A nanobody against the UPF0102 protein A3A16_03965

A surface that mixes carboxylates with hydrophobic side chains poses a chemical problem: a binder must cover the greasy parts without stripping the charges of water and leaving them unpartnered. The UPF0102 protein A3A16_03965, from the Parcubacteria group, presented such a site, made of an acidic, leucine-bearing helix and the strands and loops beside it. Nothing here was measured in a laboratory; the structures were predicted, and each effect was judged from the modelled interface.

Target sequence: MIHKSDIGKLGEDLACEYLKNKGYKIIERNFRRKWGELDIIAKDPKNVLVFIEVKTLRFGNSAIAELFNAANQLLPEENLTAAKLKKLKRTASLYAGNHQELINDKKGWRIDLVAIKLFSEENYQINHIENIEY

Starting nanobody: QVQLVESGGGLVQVGGSLRLSCVVSGSVSGFLKMGWYRQAPGKRREMVADISFFGRINYAGSVKGRFTISRDNAKKTSYLQMNNVKPEDTGVYYCRLQLINVYWGQGTQVTVSS

Folding the sequences together gives this model.
Amino acid sequence: MIHKSDIGKLGEDLACEYLKNKGYKIIERNFRRKWGELDIIAKDPKNVLVFIEVKTLRFGNSAIAELFNAANQLLPEENLTAAKLKKLKRTASLYAGNHQELINDKKGWRIDLVAIKLFSEENYQINHIENIEY
Amino acid sequence: QVQLVESGGGLVQVGGSLRLSCVVSGSVSGFLKMGWYRQAPGKRREMVADISFFGRINYAGSVKGRFTISRDNAKKTSYLQMNNVKPEDTGVYYCRLQLINVYWGQGTQVTVSS
């Protein structure tokens, strides 16, 4: 039986492995405080502190979904609203303030989105959007 | 880091049964495909069984009907139930996990004796 939480957990594992393959160094995952949550906290190859939000979508019919996804890959995330982004920025800012040793003085920190589409048993697509604008 | 640890290998009589386990540890808790491969002395490593994240199962023809692959997501464990074993089932059994990268366990020996 596949739970919704299992889909999200697979998506995070894919995102972490994707980031590591691109030279990122994972600092921690699933940071939780009463004031917010951060999915992945990492350093990019230039040693910039990056907070990565992970969004995972499941597609049922692999053949048809693959055709539609090729035409519609520009919108992998569904509901990163202004309110959600504001909360994420606040949480990231508080984390950065408590971990000044991780901050590159000239480049600061940023927030990225990793969007993951699961089409079939072994088919997936990862879209990495750096420095989310809202 | 991701580690796969096989267990449950050993000596088994022809026609007997054995259950292999593969426990996943480290930063990965999910997989796209998880499976069992085996290598007999002097032969290539060959697929025995695999199971995908969404539940599709494949078996090598030589083990179909005798072996059963299963998983326990809560324990991060894959199982290979080996029934009615034959001398040709002798070999080192490796757990294989596929995410973006492929990971292998160190192997566990299964020896079928007459």

Residues are numbered sequentially along each chain, without an antibody numbering scheme. At the start, the nanobody's CDR1 met the target's Asp13, CDR3 lay against Leu14 and Glu17 on the same helix, and CDR2 reached the loop carrying Glu121. Each mutant was made from, and compared with, the best design so far, called the working design.

The first mutation, R56K in CDR2, left predicted affinity essentially unchanged. Lysine rested against the target's Glu121 as arginine had, although the binder's Leu32 lost touch with the target's Leu10. One long, positive side chain apparently served as well as another, and Arg56 stayed.

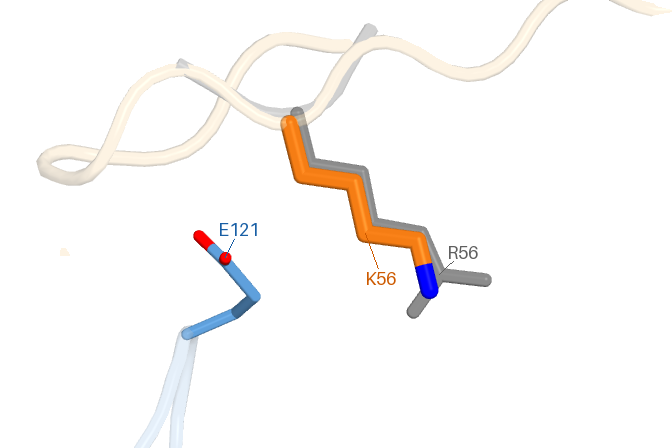
R56K beside the target's Glu121, with the old side chain in gray, the new one in orange and the target in blue. Here and below, any dashes link polar atoms that lie close in one sampled model; some don't hold up in repeat predictions, and the text doesn't count them.

The mutant combining V28Y in CDR1 with F53V in CDR2 was predicted to bind better. Val28 had touched only the target's Asp13, whereas tyrosine extended to Cys16 and Glu17 and hydrogen-bonded to the Glu17 backbone. Phe53 had covered the target's Ile2, Asp6, Ile7 and Leu10, of which valine retained only Leu10. The binder also lost the Ser27 backbone hydrogen bond to Arg29 and the packing of Arg56 on Glu121. Tyrosine's reach offered a plausible explanation, but the mutations were not tested separately. Both entered the working design.

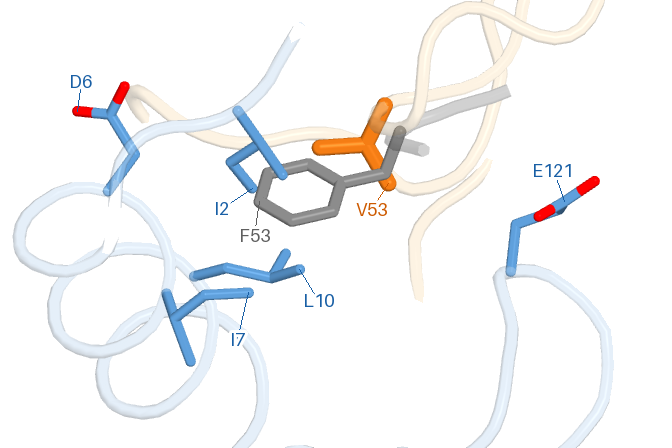
F53V near the target's Ile2, Asp6, Ile7, Leu10 and Glu121.

With L32K in CDR1, predicted affinity fell sharply. Leucine had nestled among the target's Leu10, Leu14, Tyr124 and Glu121, and the lysine mutant could not be placed reliably on the target. Burying a charge in this mostly hydrophobic patch was probably too costly, even with a glutamate nearby.

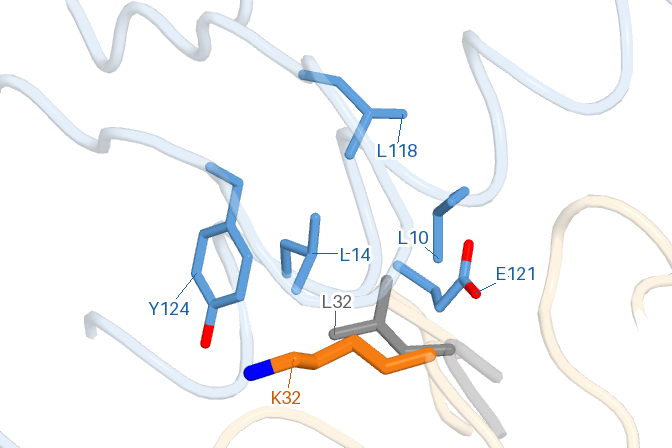
L32K overlaid on the earlier pose, among the target's Leu10, Leu14, Leu118, Glu121 and Tyr124.

Pairing the reversion V53F with I100F in CDR3 gave a mutant expected to be a much weaker binder. Phe53 regained its original contacts. Phe100 kept the backbone hydrogen bond to the target's Glu17 and the packing on Glu17 and Tyr18, but exchanged Leu14 and Tyr124 for Asn21 and Ile126. The binder's neighboring Asn101 lost its side-chain hydrogen bond to Glu17. This pair alone could not show which mutation was responsible.

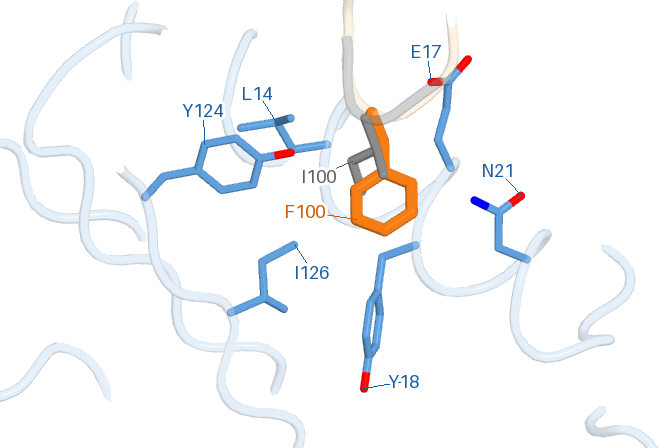
I100F with the target's Leu14, Glu17, Tyr18, Asn21, Tyr124 and Ile126.

R56H raised predicted affinity. In the working design, Arg56 had formed a salt bridge with the target's Glu121 without packing against it; histidine both hydrogen-bonded to that glutamate and packed on it. A compact ring able to do both may have suited the position better than flexible arginine or lysine. His56 was carried forward.

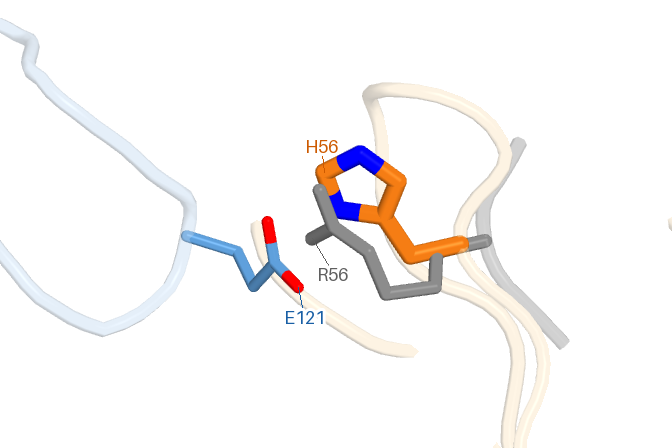
R56H next to the target's Glu121.

At the same position, the H56E mutant was predicted to bind far more weakly. The hydrogen bond and packing gave way to a carboxylate close to that of the target's Glu121. Repulsion was the likely cause, since the other residues tried here were all positive or neutral hydrogen-bond donors.

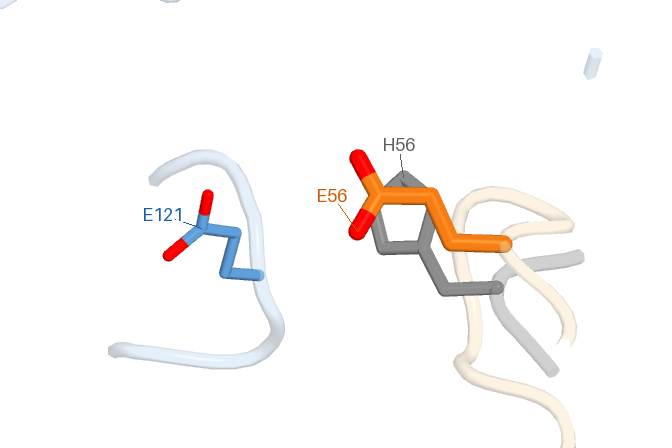
H56E next to the target's Glu121.

F54H in CDR2 together with N101D in CDR3 lowered predicted affinity steeply, and no dependable complex emerged. Phe54 had lain against the target's Ile2, Arg58, Ser120 and Glu121, while Asn101 had hydrogen-bonded to Glu17 and Asn21. Histidine is a more polar ring, and aspartate trades a hydrogen-bond donor for a negative charge near Glu17. Either change could have been damaging.

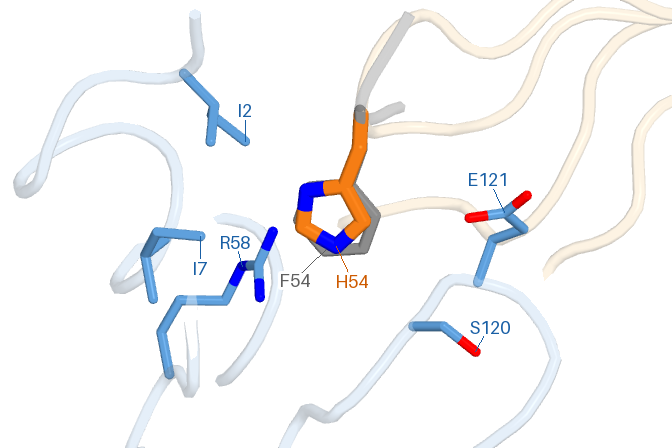
F54H overlaid on the earlier pose, near the target's Ile2, Ile7, Arg58, Ser120 and Glu121.

The double mutant carrying Y28L in CDR1 and Y103S in CDR3 was predicted to bind worse. Leu28 reached the target's Asp13 but no longer Cys16 or Glu17. Ser103 made no lasting contact, where tyrosine had packed on Glu17 and hydrogen-bonded to it. The binder's Ser29 also lost its backbone hydrogen bond to Asp13, and His56 its packing on Glu121. Both replacements seemed too short to reach Glu17, though their separate costs remained unknown.

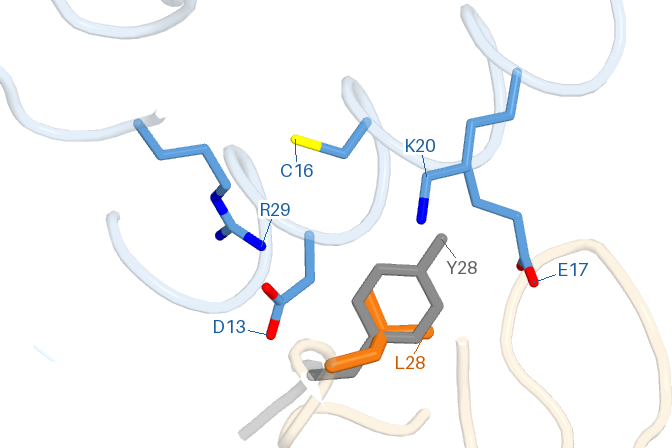
Y28L with the target's Asp13, Cys16, Glu17, Lys20 and Arg29.

K33L in CDR1 produced a large fall in predicted affinity, leaving the binding orientation uncertain. Lysine had packed on the target's Glu121 and formed a salt bridge with Glu122. Leucine could offer a hydrocarbon surface but no countercharge, which suggested that this acidic loop needed the ammonium group.

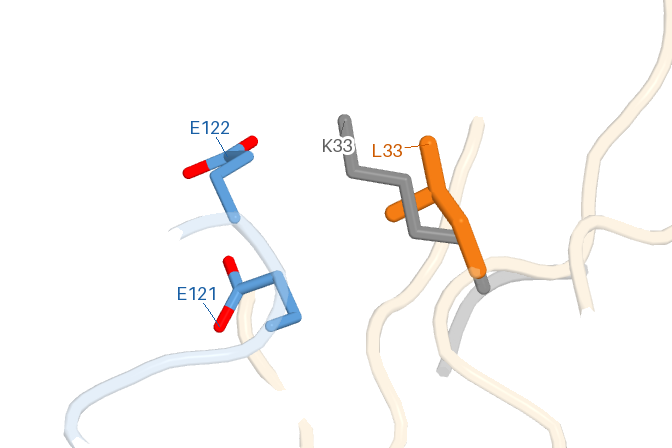
K33L overlaid on the earlier pose, beside the target's Glu121 and Glu122.

After S27G in CDR1, the mutant was predicted to bind about as well as before. Serine had only grazed the target's Asp13, Lys20 and Arg29, and glycine still brushed Asp13 and Arg29. The side chain appeared to contribute little, and the working design retained serine.

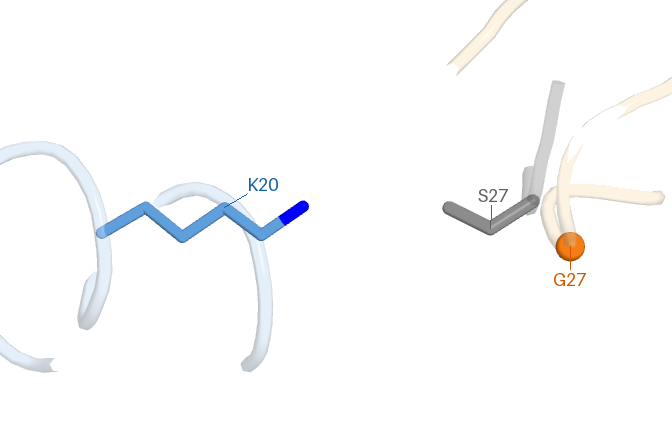
S27G near the target's Lys20.

The G30S mutant, also in CDR1, was predicted to bind more tightly. Glycine had offered the target's Asp13 only a backbone hydrogen bond. Serine preserved it, added a side-chain hydrogen bond to the same aspartate, and packed against Leu10 and Asp13. A small hydroxyl-bearing residue apparently filled spare room while giving the carboxylate another partner. Ser30 joined the working design.

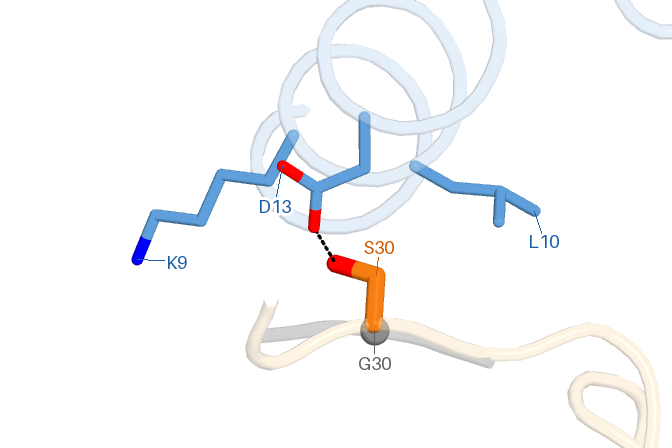
G30S with the target's Lys9, Leu10 and Asp13.

When S27G was combined with F54L, predicted affinity fell. Position 27 lost a backbone hydrogen bond to the target's Arg29, which had reappeared in the working design. Leu54 held on to Arg58 and Ser120 but missed Ile2 and Glu121. Elsewhere in the binder, Ser30 stopped packing on Asp13 and His56 on Glu121. The earlier neutrality of S27G pointed toward the loss of the Phe54 ring, although that test had been made before Ser30 was present.

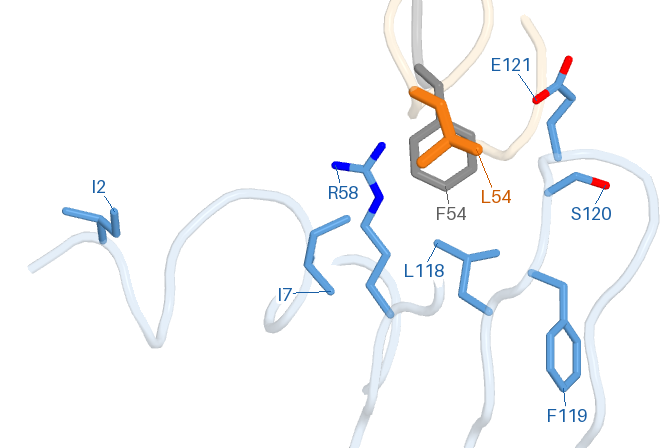
F54L among the target's Ile2, Ile7, Arg58, Leu118, Phe119, Ser120 and Glu121.

I57L in CDR2 made no clear difference to predicted affinity. Neither isomer kept steady contact with the target, consistent with a position outside the interface. The binder's Ser52 lost its hydrogen bond to Glu121 without evident penalty, and Ile57 remained.

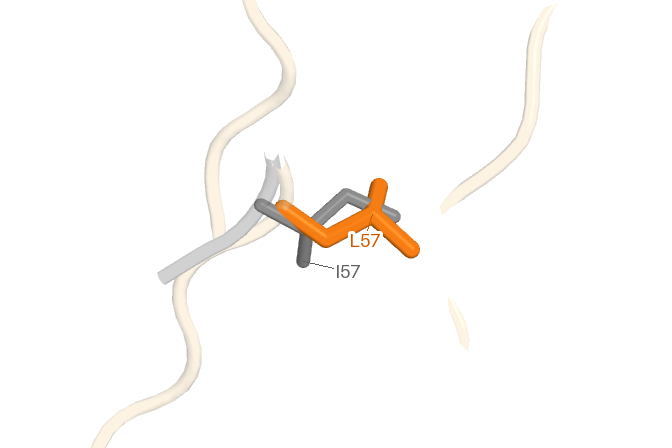
I57L, with no target residue close enough to be drawn.

The F54G mutant was expected to be a far weaker binder, and no convincing arrangement on the target was found. Glycine removed the ring that had spanned the target's Ile2, Arg58, Ser120 and Glu121, and may also have loosened CDR2. This single mutation showed that the prediction depended on Phe54, in keeping with the double mutants containing histidine or leucine there.

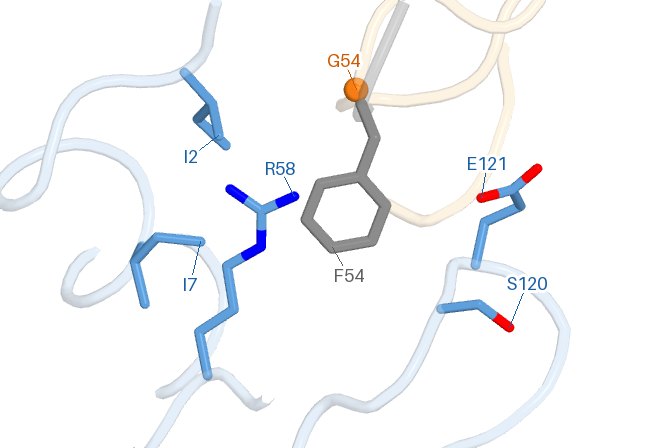
F54G overlaid on the earlier pose, near the target's Ile2, Ile7, Arg58, Ser120 and Glu121.

I100F on its own was predicted to bind much worse. Phenylalanine preserved the contacts with the target's Glu17 and Tyr18 and added Asn21, Tyr124 and Ile126, but again left Leu14. The binder's Tyr28 gained a hydrogen bond to Lys20, while Ser27 lost its bond to Arg29. The broader contacts did not explain so large a fall; perhaps branched isoleucine fitted against Leu14 in a way the flat ring could not. This mutation could therefore have accounted for the earlier result with V53F.

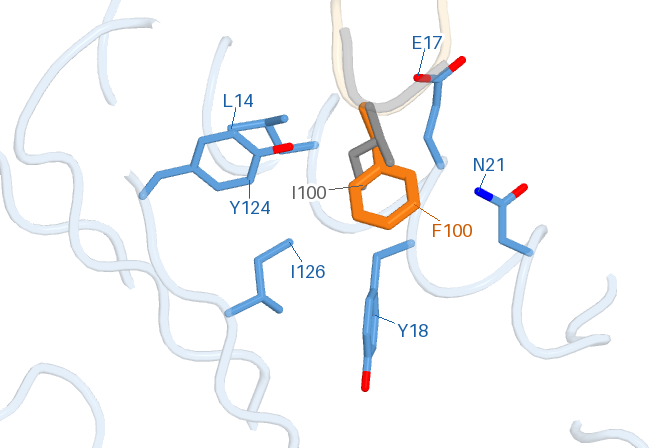
I100F alone, with the target's Leu14, Glu17, Tyr18, Asn21, Tyr124 and Ile126.

The best design overall carried V28Y, G30S, F53V and R56H. It was predicted to bind far better than the starting nanobody, through a confidently modelled interface.

Final nanobody: QVQLVESGGGLVQVGGSLRLSCVVSGSYSSFLKMGWYRQAPGKRREMVADISVFGHINYAGSVKGRFTISRDNAKKTSYLQMNNVKPEDTGVYYCRLQLINVYWGQGTQVTVSS

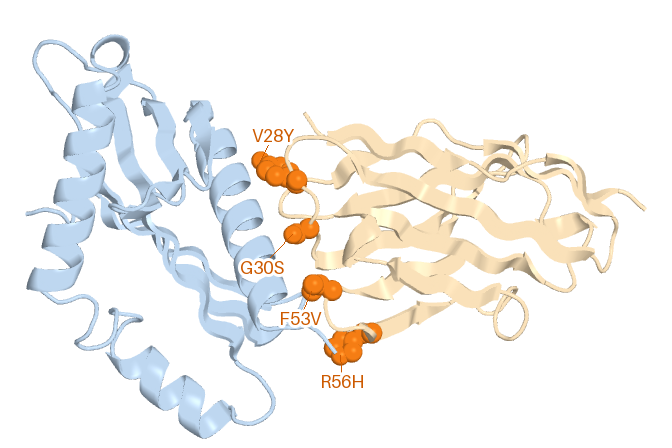
The final complex, with the target in pale blue, the binder in pale orange and the side chains changed from the start as orange spheres.

For this target, the predictions favored well-fitted hydrophobic residues surrounded by partners for the carboxylates. The binder's Leu32 and Ile100 covered the patch around the target's Leu14, and Phe54 supplied a nonpolar ring between Ile2 and the Glu121 loop. That loop was best met by a positive charge at binder position 33 and a compact hydrogen-bonding ring at 56. Along the helix, the small hydroxyl of Ser30 suited the target's Asp13, while Tyr28, Asn101 and Tyr103 provided reach and hydrogen bonds toward Glu17. Those three, like Val53, were only changed in pairs, so their individual value was less certain. Binder positions 27 and 57 tolerated the single changes tried. The predictions argued against a buried charge at 32, loss of the charge at 33, an acid at 56, removal of the ring at 54, and phenylalanine at 100, even when it touched more of the target.